# A minibinder interface on an Rmd6-like protein from Kazachstania

The surface covered by the binder combines hydrophobic strand residues, an exposed loop bearing two phenylalanines, and a scattering of charged side chains. It belongs to a Kazachstania protein similar to Saccharomyces cerevisiae Rmd6 (YEL072W), and the sequence used may represent only one domain.

Target sequence: MTNPQRSILAIPVNLLRECPANTIMDLMTIVNNGYDKQVVKYGIVQTPRIHEVTTFFGDLGIDIDDCILYVMVDDVNDVVPGLLSSGTVGGYKWYDIKEILPFKFSTENVKSTLAYRPLPQDKYSDSYEITGFTSFGKGCGLKTFEHTLSDFKQRYNDCKKLVIKVIVEHELVSYYEQKLGFVELDRVLQKKSELQSSGFEESFMVSRDFHVSSMVRTI

The binder is a helical miniprotein of 65 residues, with this starting sequence: GVRENFKAAAAVMDEEQRKGLLSYSDMRAIFDEEAAKHLSPEEARDIDELFELFIRLYELKRSLI

In silico complex, binder last:
């Protein structure tokens, strides 16, 4: 009946880049597991979200400054023994990561991931994108978004909007609208033939044409 | 042909960029230099359109939630 007290680690990506390759490999496995659910269910995207350890940051678009990764776990002692909490917010123990640590992330312990990155080529410099969003327990993704948004706004208080790009055929547009408060702005047809002619097909292989929804939330 | 050679070069540039070995501006500069050496203005426009498509798709992959 009682919910275990989970933890949220707030990890600036510039610290994460200095972590050992095996930490990044474990995160890659976790994020790919989350995205592979849609790959298996719908069969549209045929390539992994992250291709290899050395492309982890680039594939998620967090290879630029001012990115932050949030990770929800069941037990922080399985990640880094003896880590001191920054406090409790919304029933979650918070860990504001300020140094390189020997993190051990596991598929059994991680319940959600969520990264915030500045929107590239943003005319007004007031928007961030969400990437690497995964959930491995009922409501874990939603809770991670709700609680990390508050922390994110403290760190980047000039940011006014969040943007996401959603594959319409994965049937998640309504989830982002109804649960996370995003509004769909438009849809664009993405042709398989354009991917095949671009030289990009091995990095982003698809079985068919699909639609991409651009969605926004004012924050 | 020129388009097939571009596709092969684009795939290599994509891999190197994702590994952090090339920036986007590095890729743009390499492409522009090679186009200037080897292509007519008409051929350069065709290849420039392919590069623009590559960049759009590259950005899309990074953005997908």
């Amino acid at each position: 009946m009682t919910n275990p007290q989970r933890s949220i680690l707030a990890i600036p990506v510039n610290l994460l880049r200095e972590c050992p390759a095996n930490t990044i490999m474990d995160l890659m496995t976790i994020v790919n597991n989350g995205y592979d659910k849609q790959v298996v269910k719908y069969g549209i995207v045929q390539t992994p979200r992250i291709h290899e350890v050395t492309t982890f940051f680039g594939d998620l678009g967090i290879d630029i400054d001012d990115c932050i990764l949030y990770v929800m776990v069941d037990d922080v002692n399985d990640v880094v023994p003896g880590l001191l909490s920054s406090g409790t917010v919304g029933g979650y123990k918070w860990y504001d990561i300020k140094e390189i640590l020997p993190f051990k992330f596991s598929t059994e312990n991680v319940k959600s991931t969520l990264a915030y990155r500045p929107l590239p080529q943003d005319k007004y410099s007031d928007s961030y994108e969400i990437t690497g969003f995964t959930s491995f327990g009922k409501g874990c993704g939603l809770k991670t978004f709700e609680h990390t948004l508050s922390d994110f706004k403290q760190r980047y208080n000039d940011c006014k909007k969040l943007v996401i790009k959603v594959i319409v055929e994965h049937e998640l547009v309504s989830y982002y609208e109804q649960k996370l408060g995003f509004v769909e702005l438009d849809r664009v047809l993405q042709k398989k033939s354009e991917l095949q002619s671009s030289g990009f097909e091995e990095s982003f292989m698809v079985s068919r044409d699909f639609h991409v929804s651009s969605m926004v939330r004012t924050i | 042909g020129v388009r097939e050679n571009f596709k092969a070069a684009a795939a290599v540039m994509d891999e190197e960029q994702r590994k952090g070995l090339l920036s986007y501006s590095d890729m743009r500069a390499i492409f522009d230099e090679e186009a200037a050496k080897h292509l007519s203005p008409e051929e350069a426009r065709d290849i420039d359109e392919l590069f623009e498509l590559f960049i759009r798709l590259y950005e899309l992959k990074r953005s997908l939630i």

Helices 1 and 4 of the binder meet the target loop around Phe200, while the binder's C-terminal tail lies against the target strand running from Ile164 to Ile167. Each step applies one or more mutations to the running best. All structures and binding outcomes here are predicted, not measured.

## Helices 1 and 4 at the phenylalanine loop

The first step is K7R, in helix 1. Binder Lys7 hydrogen-bonds to the backbone of target Gln196 and rests against target Ser197 and Gly199. On this prediction, K7R would make binding no different. The arginine trades the Gly199 contact for a salt bridge with target Glu201, perhaps an even exchange, and the starting design remains the running best.

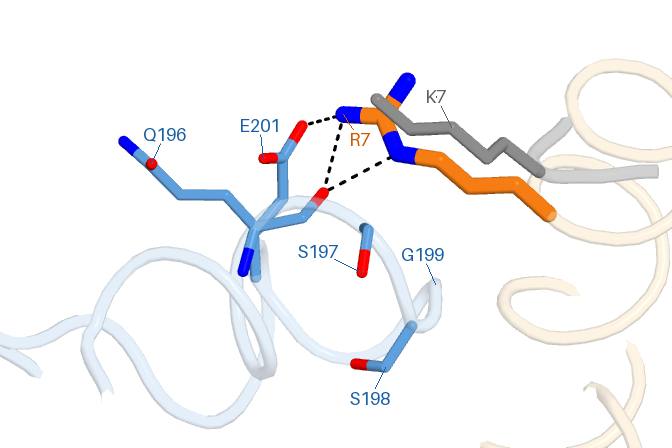
K7R beside target Gln196 to Gly199 and Glu201, with the old side chain in gray, the new one in orange and target residues in blue. Here and below, any dashes link polar atoms that lie close in one sampled model; a bond that most other predictions lack is treated as absent in the text.

The next step combines Q17M/A44G/L53R. Binder Gln17 only grazes target Asp63, Ala44 in helix 3 has no lasting contact, and Leu53 in helix 4 lies against target Glu194 and Ser198. With these mutations, the binder is predicted to hold the target more tightly, and all three are carried forward. Met17 and Gly44 make no new contacts, while Arg53 stays against Glu194, now joined by binder Leu57. This step alone cannot apportion the credit.

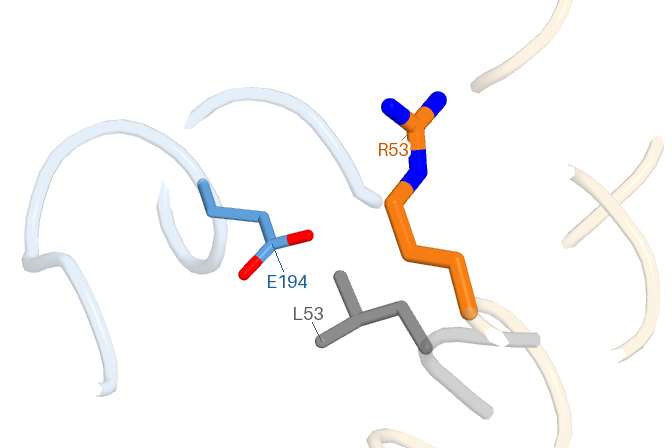
L53R beside target Glu194, with the old binder laid onto the new pose.

K7R is then tried in this background, where binder Lys7 merely brushes target Gly199. The mutation is computed to be favorable for binding and joins the running best. Arg7 settles against target Ser197, a modest change that hardly explains the gain. The value of this substitution apparently depends on the rest of the binder.

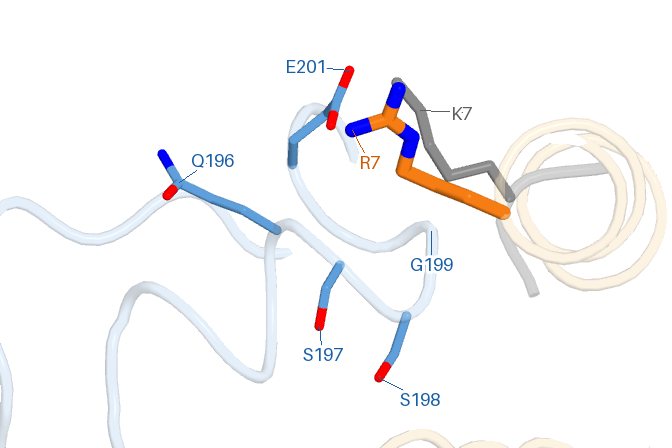
K7R near target Gln196 to Gly199 and Glu201, with the old binder laid onto the new pose.

## The end of helix 4 and the tail

R7K/K61R/L64I alters helix 1, helix 4 and the tail together. Binder Arg7 touches target Ser197, and Lys61 lies against target Phe200 and Phe204. Binder Leu64 contacts target Lys165, Ile167 and Phe204, its backbone bonding to target Tyr35 and Arg49. Modelled engagement of the target persists essentially unchanged, and the variant is not kept. Lys7 and Arg61 form salt bridges with target Glu201 and Asp59, respectively, but Ile64 retains only Arg49 and Ile167. Gains and losses may cancel.

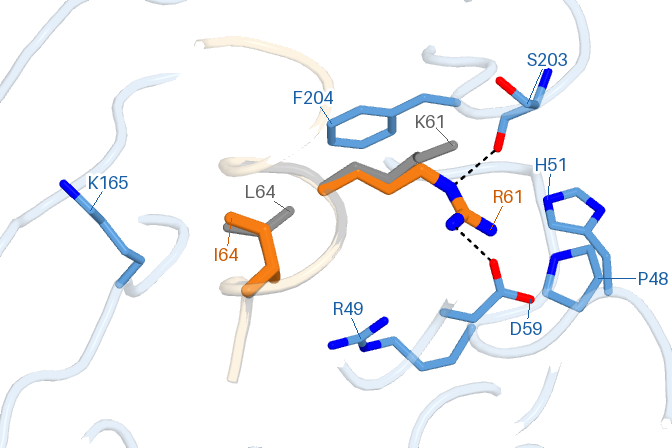
L64I and K61R among target Arg49, His51, Asp59, Lys165, Ser203 and Phe204.

S63R replaces a serine at the end of helix 4 that hydrogen-bonds to target Glu129 and touches target Lys165. The variant probably binds worse, according to the prediction, so serine stays. Arg63 forms a salt bridge with Glu129 but sits near the positive charges of target Arg117 and Lys165, and the pose shifts. Repulsion and bulk plausibly outweigh the new pairing.

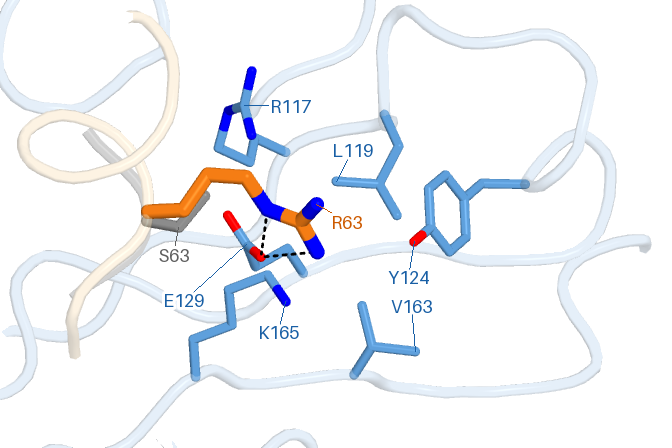
S63R among target Arg117, Leu119, Glu129 and Lys165.

L64Y changes the tail leucine that lies against target Lys165, Ile167 and Phe204. On this prediction, L64Y would make binding stronger, and it is carried forward. Tyrosine gives up Lys165 but keeps the other contacts and now presses against target Tyr35 and Arg49, previously held only by backbone hydrogen bonds. The broad ring probably fills this site more completely. Helix 1 also changes partners, with binder Arg3 reaching target Glu201 and binder Asp14 leaving target Phe200 and Ser203.

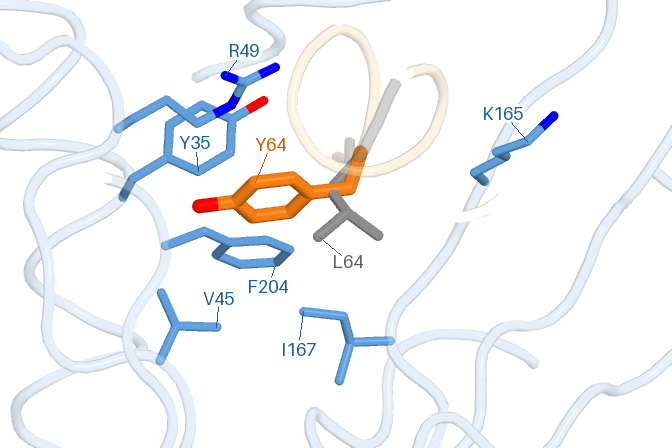
L64Y among target Tyr35, Val45, Arg49, Lys165, Ile167 and Phe204.

## The binding face of helix 4

F54V substitutes the binder phenylalanine that rests against target Phe200. With valine here, the binder is expected to hold the target far more loosely, and Phe54 is retained. Val54 still reaches Phe200, but binder Ala10 no longer does, and the salt bridge from binder Arg3 disappears. A small, branched side chain probably covers the target ring less well, and valine also suits helices less.

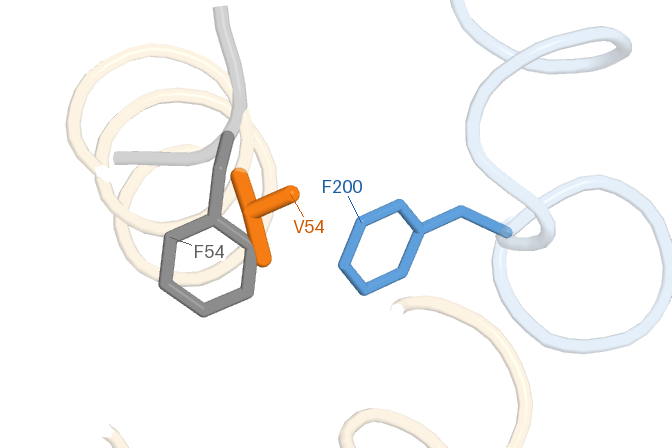
F54V beside target Phe200.

R62E reverses a charge. Binder Arg62 forms a salt bridge with target Asp63, makes hydrogen bonds involving backbone atoms with target Arg49, Gly58 and Gly61, and lies near target Arg117. The mutation is predicted to be strongly unfavorable for binding and is discarded. The variant cannot be placed reliably on the target, so its contacts are unknown. Repulsion from target Asp59 and Asp63 is one possible cause.

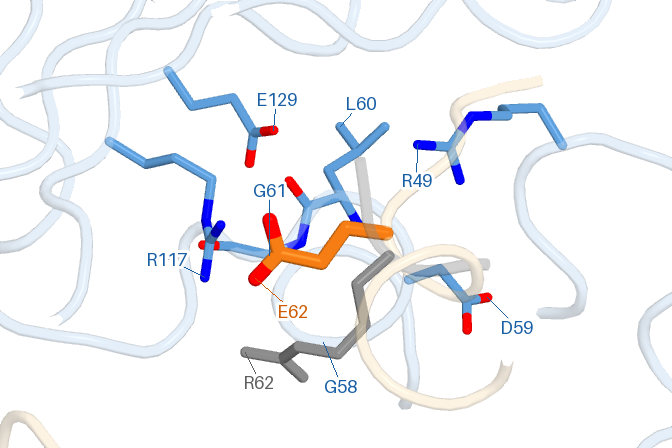
R62E laid onto the earlier design's pose, near target Arg49, Gly58 to Gly61, Arg117 and Glu129.

K61W exchanges a lysine that lies along target Phe200 and Phe204 and bonds through its backbone to target Arg49. Computed engagement of the target wanes sharply, so Lys61 stays. Tryptophan keeps Arg49 and Phe204 and touches target Asp59, but loses Phe200. The site seems to suit a flexible chain with a positive tip near Asp59, consistent with the tolerance of arginine in the earlier combination.

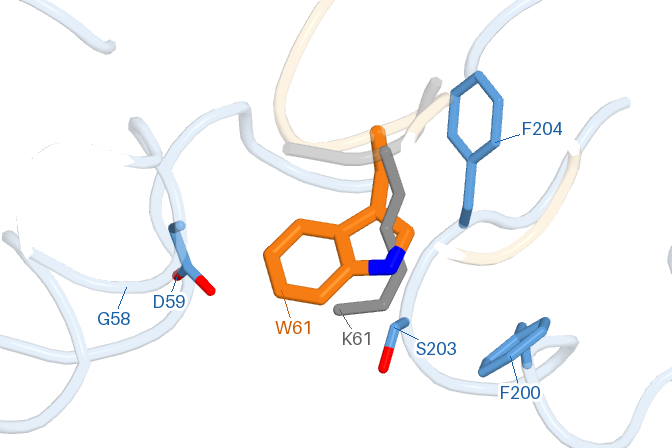
K61W among target Gly58, Asp59, Phe200, Ser203 and Phe204.

R53L restores the starting residue where binder Arg53 now both touches target Glu194 and forms a salt bridge with it. The prediction is that this variant probably binds far worse, and arginine is kept. Leucine preserves the contact but cannot pair with the charge, and helix 1 contacts also rearrange. This isolated reversal suggests that L53R contributes to the earlier triple mutation's gain, probably through charge complementarity.

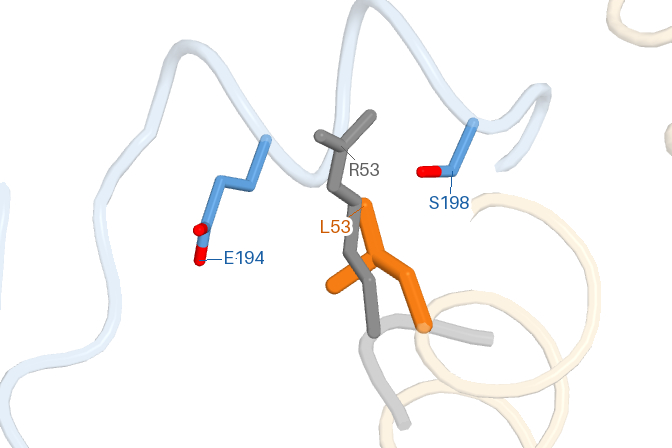
R53L beside target Glu194 and Ser198.

## Helix 2 and the tail

S25Y alters a helix 2 serine that hydrogen-bonds to target Asp122 through both backbone and side chain. On this prediction, S25Y would make binding much weaker, and it is not adopted. Tyr25 finds no stable partner on the target. A small hydroxyl side chain can apparently hold the aspartate close to the binder backbone in a way that a bulky ring cannot.

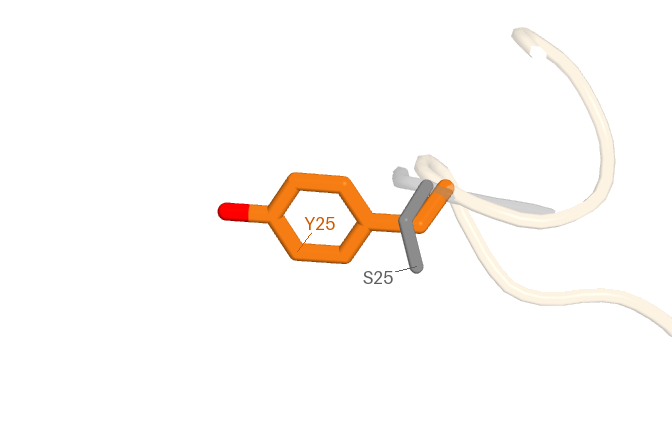
S25Y with the old binder laid onto the new pose, and no target residue near enough to be drawn.

Y64M returns to the tail, where the binder tyrosine contacts target Tyr35, Arg49, Ile167 and Phe204. With methionine here, the modelled binder holds the target more loosely, so Tyr64 remains. The backbone hydrogen bonds survive, but the side chain lies against Ile167 alone. Together with the leucine and isoleucine variants, this suggests that the site rewards aromatic breadth over hydrophobicity alone.

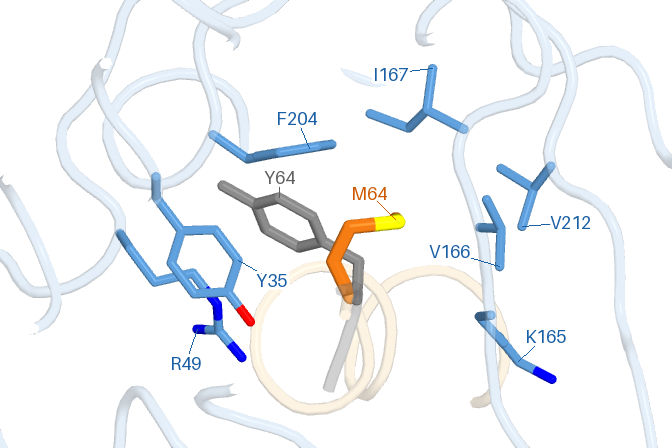
Y64M among target Tyr35, Arg49, Lys165, Ile167 and Phe204.

## The loop between helices 1 and 2

L22Q changes a binder leucine that only skims target Pro120. The mutation is predicted to be neutral for binding and is not kept. Gln22 hydrogen-bonds to the backbone of target Asp65, and binder Ser23 to target Asp122, while binder Leu21 leaves target Ile64 and Pro118. The polar gains may simply offset lost hydrophobic contact.

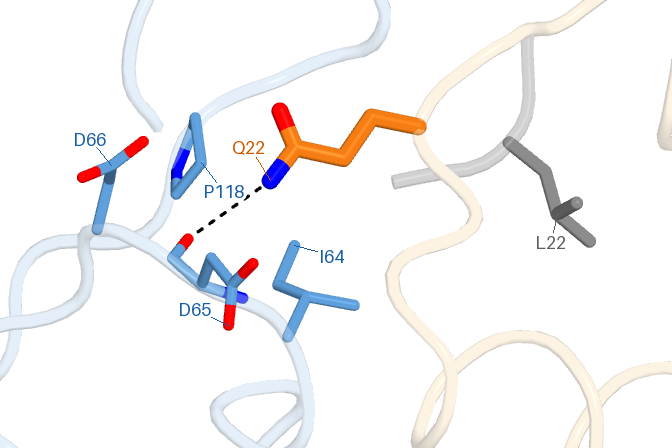
L22Q near target Ile64, Asp65, Asp66 and Pro118.

L21R replaces the neighboring leucine, which nestles among target Ile64, Pro118, Leu119 and Pro120. Predicted engagement of the target stays about level, leaving the running best as it is. Arg21 keeps Pro118 and forms a salt bridge with target Asp66, which plausibly compensates for the other contacts.

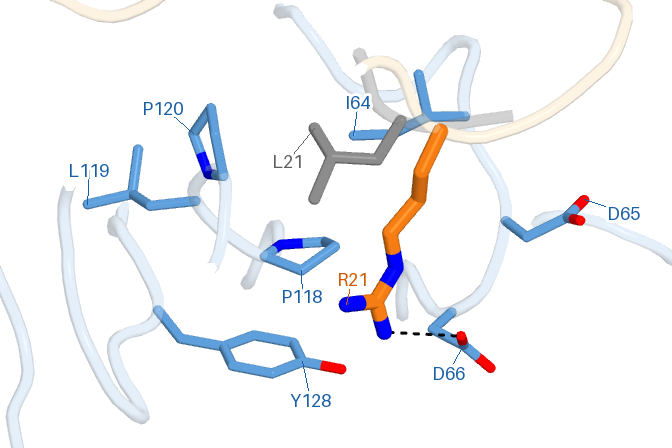
L21R near target Ile64 to Asp66 and Pro118 to Pro120.

S23Q lengthens a binder residue with only glancing contact to target Pro120 and Asp122. The variant probably binds about equally, by this computation, and serine stays. Gln23 lies against Asp122 and hydrogen-bonds to the backbone of target Gln121 and Asp122. Such bonds may gain little over those the same groups make with water.

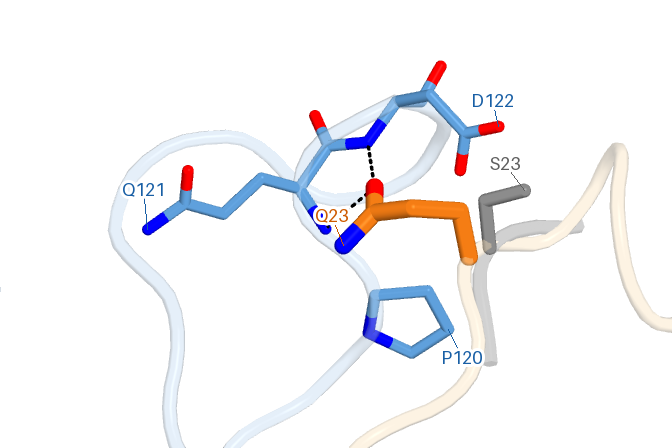
S23Q beside target Pro120, Gln121 and Asp122.

## Arginines of helices 1 and 4

R7S shortens the binder arginine that now rests against target Gly199. On this prediction, R7S would make binding much weaker, so Arg7 is retained. Ser7 hydrogen-bonds to the Gly199 backbone, but binder Arg3 loses target Glu201 and binder Ala10 loses target Phe200. Since lysine comes close to arginine in some backgrounds, a long, positive side chain may help seat helix 1.

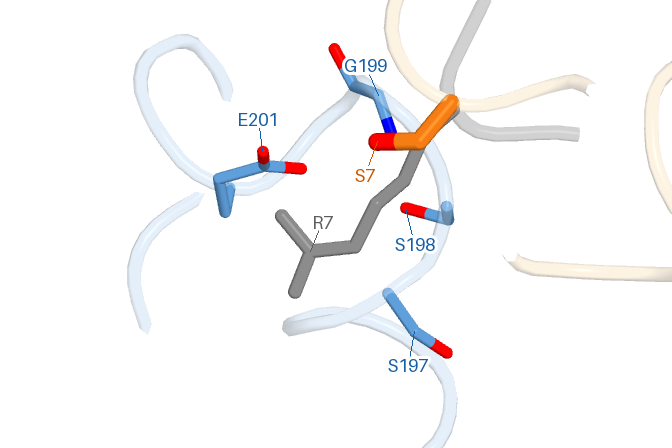
R7S near target Ser197 to Gly199 and Glu201, with the old binder laid onto the new pose.

R62H revisits the binder arginine that pairs with target Asp63 and bonds to target Arg49, Gly58 and Gly61. With histidine here, the binder is expected to hold the target much like the running best, which stands. His62 keeps the Arg49 and Gly58 bonds, touches target Asp59 and Gly61, and adds a backbone bond to target Thr131. Binder Arg18 takes over the salt bridge with Asp63, which may explain why arginine is dispensable at a position that rejects glutamate.

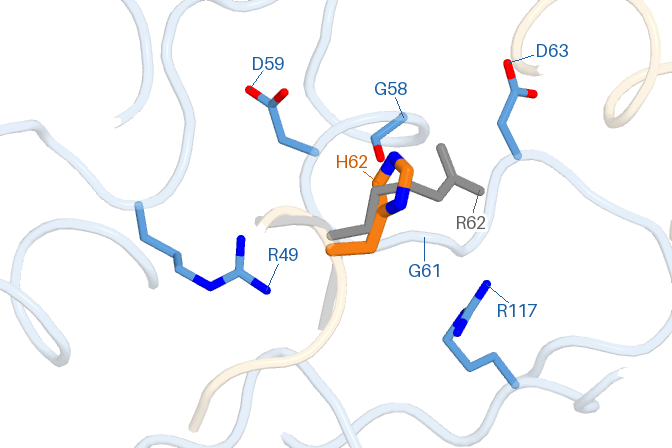
R62H among target Arg49, Gly58, Asp59, Gly61, Asp63 and Arg117.

## The interface as a whole

The best design overall carries K7R/Q17M/A44G/L53R/L64Y. It has a confidently modelled interface and is predicted to bind far better than the starting design.

Final sequence: GVRENFRAAAAVMDEEMRKGLLSYSDMRAIFDEEAAKHLSPEEGRDIDELFERFIRLYELKRSYI

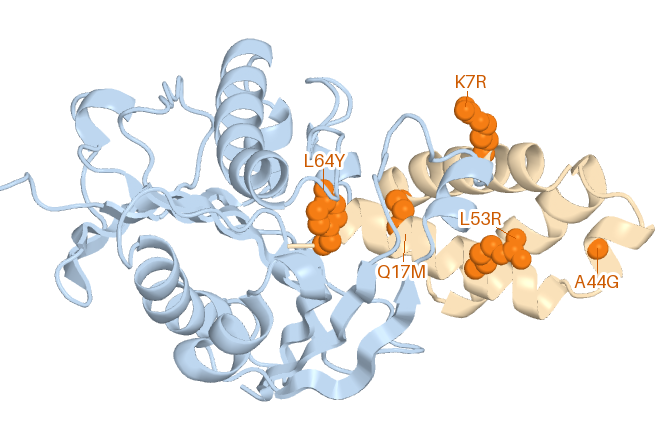
The final complex, with the target in pale blue, the binder in pale orange and side chains that differ from the start as orange spheres.

The predictions favor an interface carried by helix 4 and the tail. They prefer aromatic residues at binder position 54, against target Phe200, and at 64, among target Tyr35, Arg49, Ile167 and Phe204. Long, positive side chains suit binder position 53, opposite target Glu194, and positions 7 and 61, along the phenylalanine loop. Serines suit binder positions 25 and 63, facing target Asp122 and Glu129. Binder Leu57, Tyr58, Leu60 and Ile65 add hydrophobic contact, although no step tests them.

The changes to avoid, on these predictions, are bulk at binder positions 25 and 63, tryptophan at 61, negative charge at 62, leucine at 53, and small residues at 7 and 54. Binder positions 21 to 23 tolerate polar substitutions, but the added hydrogen bonds and salt bridge bring no predicted gain in binding.